The target is a C2 domain-containing protein from asterids.

Target sequence: MDCRNLEITVVSAKDLEDVRVFFGKTAVHARVSISGKAATATERRTPTDRHGNKNPAWNFTTSYTVTEAMVQGSSRMLVVKLYCDSNAGDIYIGEVHISLRELFESATVNSQAGLNEKGGSVGGGGPRSAVMISPVMKGGVQSLGSLTIAYSFGEMVTIDNVLMSETIAPLLLQRRL

Starting minibinder: MKTVEEQIEELIAETLKLAETDSEEAKKAFERVQKFQKENNVSKQDVFERFITLGDNLKALQQ

Every structure and binding outcome here comes from computation rather than experiment.

## Candidate 1

Q: The starting binder has no reliable pose on the target. Does changing its phenylalanine 30, arginine 50 and aspartate 56 to tyrosine reduce affinity?

A: Yes, predicted affinity decreases. The pose stays uncertain, so contacts cannot explain why. The starting design remains the parent, the best so far.

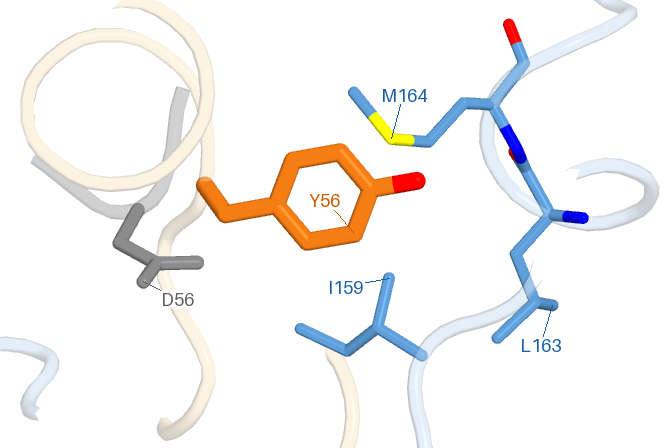
Aspartate 56 to tyrosine, with the parent overlaid on the new pose: old side chain gray, new orange, and target Ile159, Leu163 and Met164 blue. Each close-up shows one of several predicted models, with close polar atoms joined by dashes; a bond that most other predictions lack is treated as absent in the text.

## Candidate 2

Q: Should the binder substitutions phenylalanine 48 to leucine and glutamate 49 to histidine, at positions without established contacts, be avoided?

A: As a pair, yes: predicted binding drops. No dependable pose emerges to suggest a cause, and the parent stays.

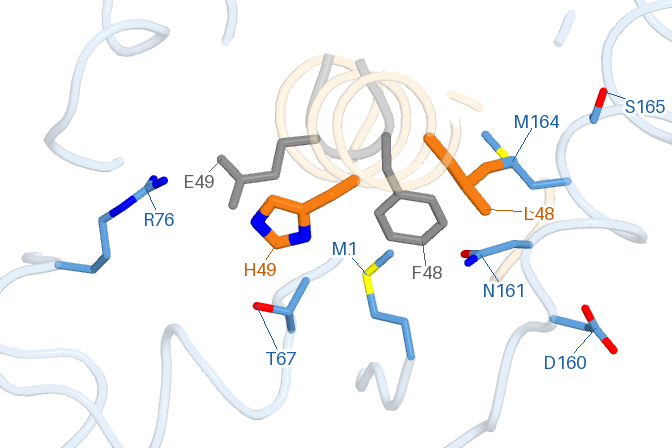
Phenylalanine 48 to leucine and glutamate 49 to histidine, with target Met1, Arg76 and Met164.

## Candidate 3

Q: Consider lysine 27 to tyrosine, glutamine 34 to leucine and aspartate 56 to tyrosine in the same parent. Do they raise, lower or preserve binding?

A: They lower it in the model and are discarded. The binder's placement remains unresolved.

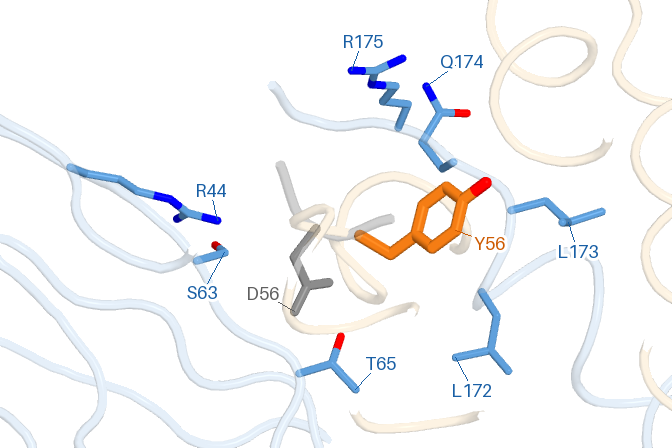
Aspartate 56 to tyrosine, with target Arg44, Ser63 and Thr65.

## Candidate 4

Q: With phenylalanine 30 to tyrosine and aspartate 46 to arginine, neither having known partners, does the binder attach less or more avidly?

A: Less avidly, by prediction. Again there are no trustworthy contacts to interpret, and the parent stands.

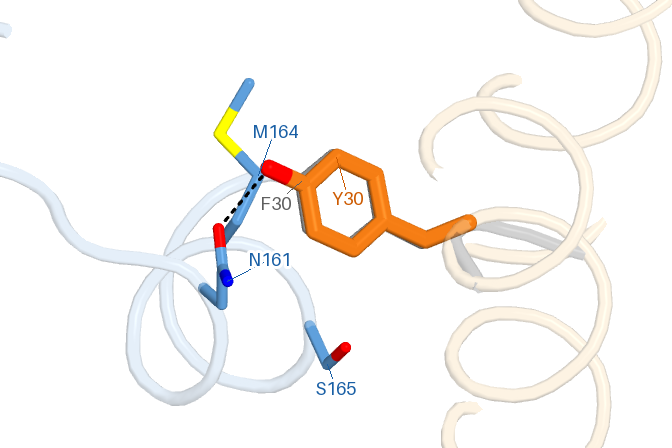
Phenylalanine 30 to tyrosine, with the parent overlaid on the new pose and target Asn161, Met164 and Ser165.

## Candidate 5

Q: Do threonine 15 to isoleucine and arginine 50 to leucine strengthen the hold of this still unplaced binder?

A: No, predicted binding stays roughly where it was, and neither is kept. Binder Leu50 grazes target Lys37 and Ala38 while Ile15 finds no lasting partner, probably too little contact to matter.

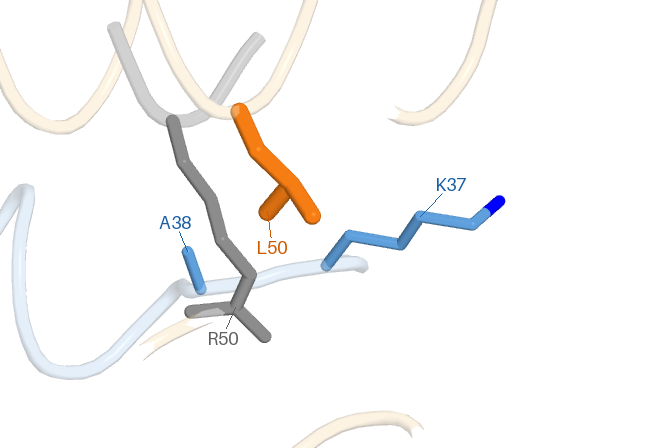
Arginine 50 to leucine, with target Lys37 and Ala38.

## Candidate 6

Q: Do phenylalanine 30 to histidine and leucine 54 to alanine, both at binder positions with undefined contacts, reduce affinity?

A: No, predicted affinity increases, making this the parent. In the binder's second helix, His30 rests against target Ser165; in its third, Ala54 has no consistent contact. A polar ring may suit that target loop, or trimming leucine may let the helix settle, but the effects cannot be separated.

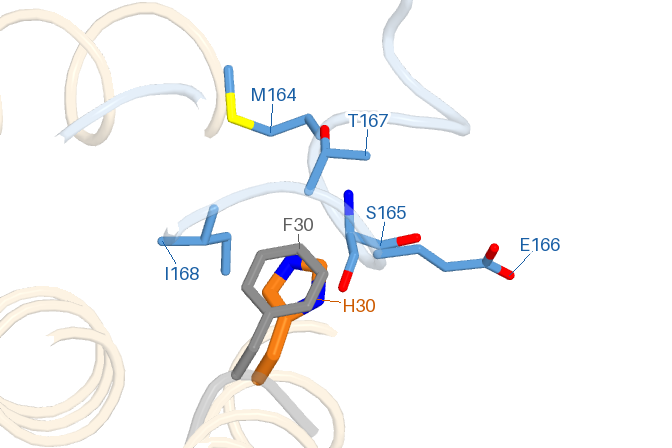
Phenylalanine 30 to histidine, with target Ser165, Glu166 and Thr167.

## Candidate 7

Q: Binder Lys17 has no stable target contact, and Arg50 lies against target Ala38. Should lysine 17 to arginine with arginine 50 to tyrosine be avoided?

A: No, the pair boosts predicted binding and is carried forward. Binder Tyr50 meets target Lys37 and Ala38, while Arg17 stays unengaged. The pose shifts, giving binder Glu20 a salt bridge to target Arg175 and bringing binder Phe51 against target Leu171. Replacing a positive charge beside lysine with a ring plausibly helps, though it is not tested alone.

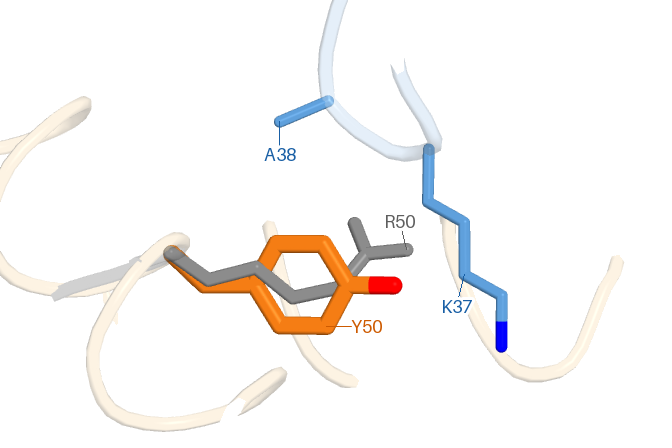
Arginine 50 to tyrosine, with target Lys37 and Ala38.

## Candidate 8

Q: Binder Phe51 touches target Val162 and Leu171, Thr53 touches target Ala41 and Thr42, and Ala60 lacks a regular partner. Consider phenylalanine 51 to tyrosine, threonine 53 to isoleucine and alanine 60 to glutamate. Is binding raised, lowered or preserved?

A: Predicted binding is sharply lowered, so the parent stays. The pose becomes unreliable, leaving no way to assign blame.

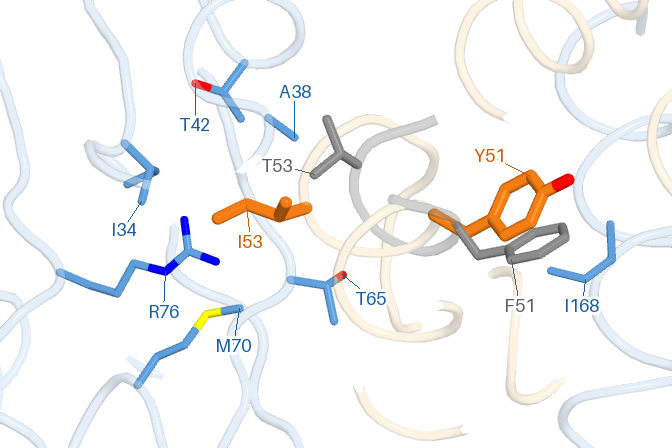
Threonine 53 to isoleucine and phenylalanine 51 to tyrosine, with target Ala38, Thr42 and Ile168.

## Candidate 9

Q: Binder Glu49 contacts target Met70 and forms a salt bridge with target Arg76; binder Leu58 leans on target Arg175. With glutamate 49 to methionine and leucine 58 to glutamate, is binding less or more avid?

A: Far less avid, the model predicts, and both are dropped. No clear pose survives. Methionine cannot supply the salt bridge, a plausible cause, although losing leucine's nonpolar surface could also contribute.

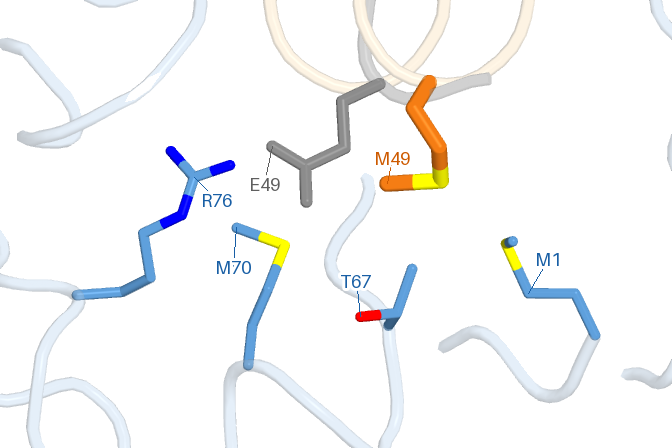
Glutamate 49 to methionine, with target Met70 and Arg76.

## Candidate 10

Q: Binder Lys44 brushes target Leu163 and Met164. Binder Asp56 sits against target Tyr64 and Thr65, hydrogen bonding to the latter's backbone and side chain. Do lysine 44 to threonine and aspartate 56 to glutamate strengthen the hold?

A: No, computed binding gets much weaker, the pose turns uncertain, and the parent remains. Glutamate keeps the charge, but its extra carbon may misalign the hydrogen bonds. An effect from position 44 is also possible.

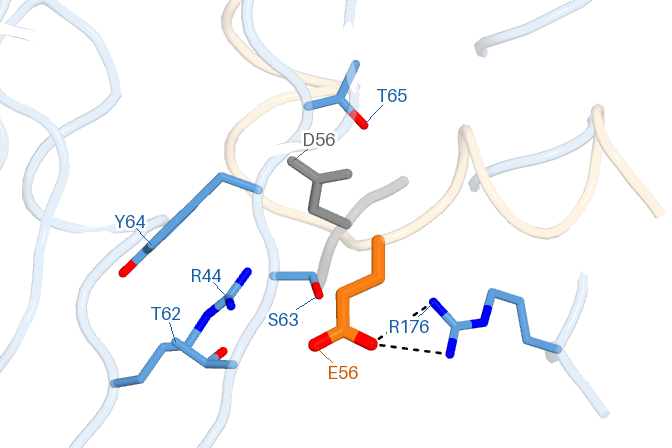
Aspartate 56 to glutamate, with target Tyr64 and Thr65.

## Candidate 11

Q: Binder Gln37 meets target Leu163, Phe51 meets target Val162 and Leu171, and Thr53 meets target Ala41 and Thr42. Do glutamine 37 to methionine, phenylalanine 51 to tyrosine and threonine 53 to isoleucine reduce affinity?

A: Yes, predicted affinity falls steeply, with no credible pose, and none is kept. Candidate 8 shares the substitutions at 51 and 53, suggesting that this parent tolerates one or both poorly.

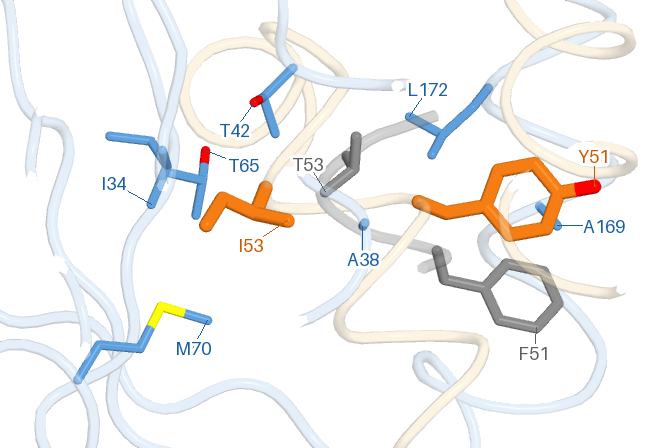
Threonine 53 to isoleucine and phenylalanine 51 to tyrosine, with target Ala38, Thr42 and Leu172.

## Candidate 12

Q: Binder Glu9 skims target Lys37, Ala38 and Ala41, while binder Leu16 rests on target Leu171. Should glutamate 9 to threonine with leucine 16 to methionine be avoided?

A: No, modelled binding improves, and this becomes the parent. Binder Thr9 has no persistent contact and Met16 only just reaches target Gln174, so the contacts do not explain the gain.

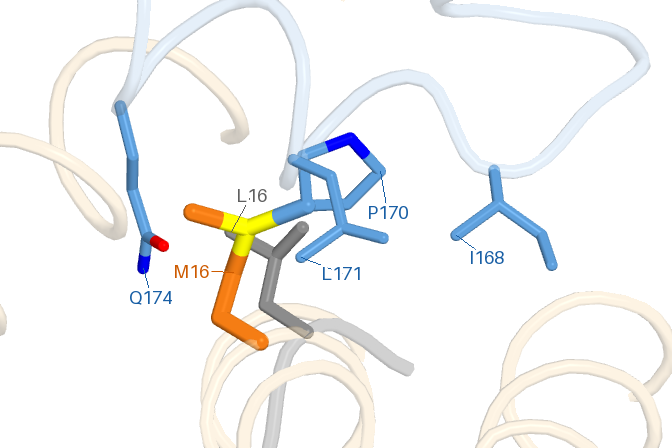
Leucine 16 to methionine, with target Pro170, Leu171 and Gln174.

## Candidate 13

Q: Consider threonine 53 to isoleucine alone, where the binder meets target Ala41 and Thr42. Does it raise, lower or preserve binding?

A: It raises predicted binding and is kept. Ile53 retains both partners and, being similarly branched but more hydrophobic, probably fits that target helix better. Binder Glu5 gains contact with target Ala38, and Glu6 with target Thr40 and Ala41. Binder Gln45, Asp46 and Phe48 lose packing against target Met1, Lys37 and Cys3, respectively. Isoleucine alone now seems an unlikely explanation for candidates 8 and 11.

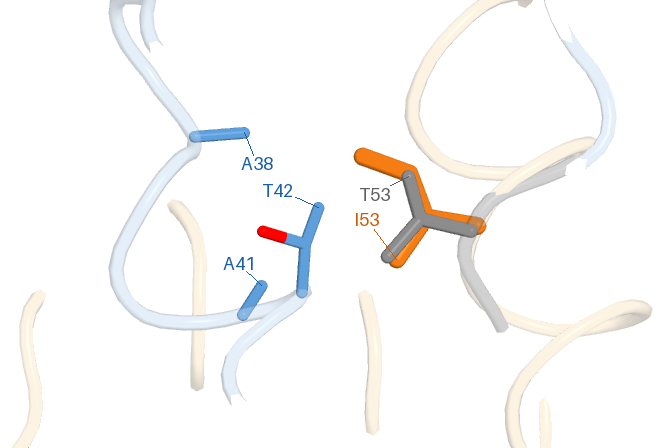
Threonine 53 to isoleucine, with target Ala38, Ala41 and Thr42.

## Candidate 14

Q: Binder Ala19 touches target Leu172, and binder Asp56 still contacts target Tyr64 and hydrogen bonds to Thr65. With alanine 19 to tryptophan and aspartate 56 to tyrosine, is binding less or more avid?

A: Much less avid in the prediction, with no settled pose, so the parent stands. Tyrosine probably disrupts aspartate's hydrogen bonds, and tryptophan may crowd the interface. Every candidate replacing Asp56 has fared worse, though always with other substitutions present.

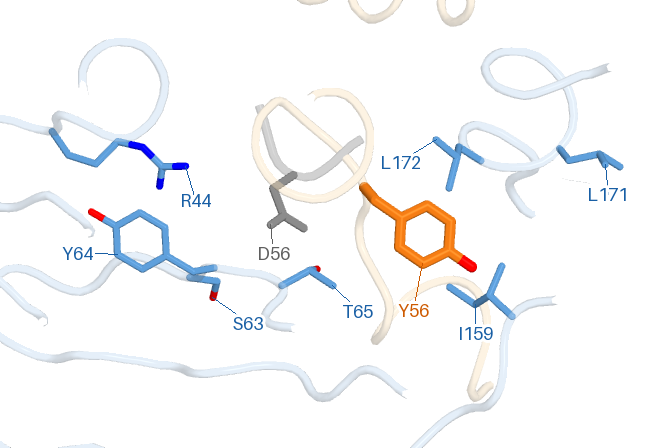
Aspartate 56 to tyrosine, with target Arg44, Tyr64 and Thr65.

## Candidate 15

Q: Binder Phe51 now contacts target Met164 and Leu171, Gly55 has no regular partner, and Ala60 grazes target Arg44. Do phenylalanine 51 to tyrosine, glycine 55 to alanine and alanine 60 to glutamate strengthen the hold?

A: Yes, predicted binding strengthens, and all three are kept. Binder Glu60 forms a salt bridge with target Arg44 and hydrogen bonds to target Thr62 and the Ser63 backbone. Binder Tyr51 meets target Pro170, and Ala55 meets target Leu173. The pose shifts, and binder Glu5 and Glu6 lose their recently gained contacts.

The polar network may help, as may alanine's preference for helices. Yet Tyr51, Ile53 and Glu60 all appear in candidate 8, so their value seems to depend on Ala55, the substitutions at 9 and 16, or both.

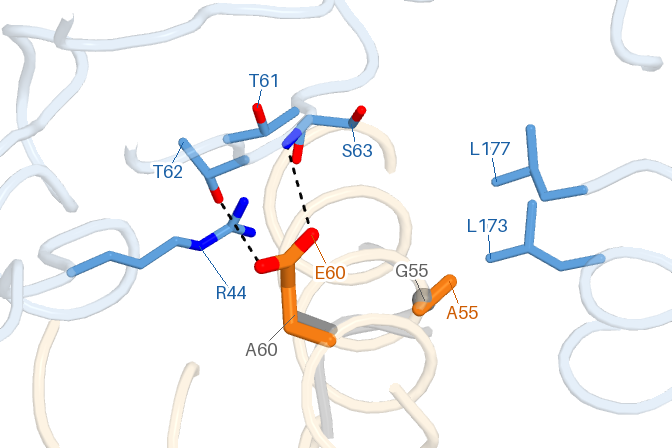
Alanine 60 to glutamate and glycine 55 to alanine, with target Arg44, Thr62, Ser63 and Leu173.

## Candidate 16

Q: Binder Ser23 lightly contacts target Leu171, and Gln45 lies against target Met1. Do serine 23 to proline and glutamine 45 to alanine reduce affinity?

A: No, predicted affinity seems steady, and the parent is retained. Binder Pro23 keeps the light contact, while Ala45 loses target Met1, suggesting that this contact contributes little.

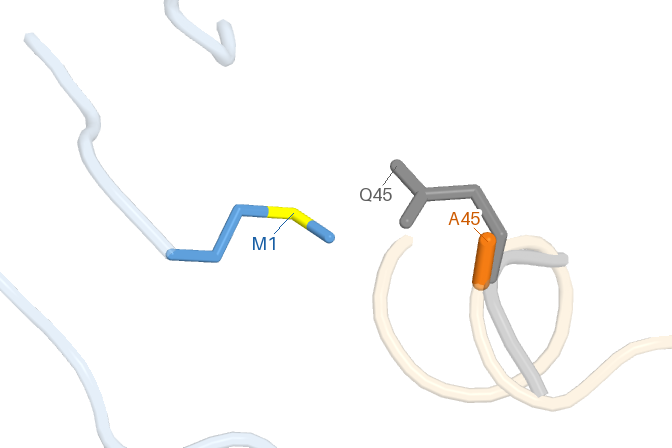
Glutamine 45 to alanine, with target Met1.

## What the predictions favor

Candidate 15 is the best overall, with a confidently modelled interface and far better predicted binding than the start.

Final sequence: MKTVEEQITELIAETMRLAETDSEEAKKAHERVQKFQKENNVSKQDVFEYYIIAADNLKELQQ

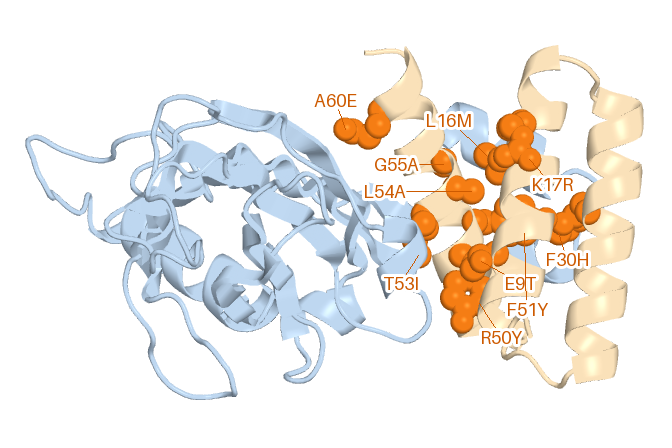
The final complex, with the target pale blue, the binder pale orange and side chains that differ from the start as orange spheres.

The predictions favor a third helix bearing well-placed acids: Glu49 for target Arg76, the short Asp56 for target Thr65, and Glu60 for target Arg44. Binder Asp46 adds a salt bridge to target Lys37, and Asn57 hydrogen bonds to target Arg44 and the Ala41 backbone.

Between these, they favor nonpolar and aromatic side chains. Binder Ile53, against target Ala41 and Thr42, is the only gain shown in isolation. Binder Phe48 covers target Met1, Ile159 and Met164, Tyr50 meets target Ala38, and Ile52 and Ala55 meet target Leu173. Binder Met16, Ala19, His30 and Tyr51 gather around target Pro170, with the histidine also hydrogen bonding to the backbone of target Glu166.

On the evidence of combined substitutions, the predictions disfavor lengthening or enlarging binder Asp56, removing the charge at 49 while adding one at 58, and placing a bulky ring at 19. They favor Tyr51 and Glu60 only in the company of Thr9, Met16 and Ala55, so a substitution is best judged together with the rest of its binder.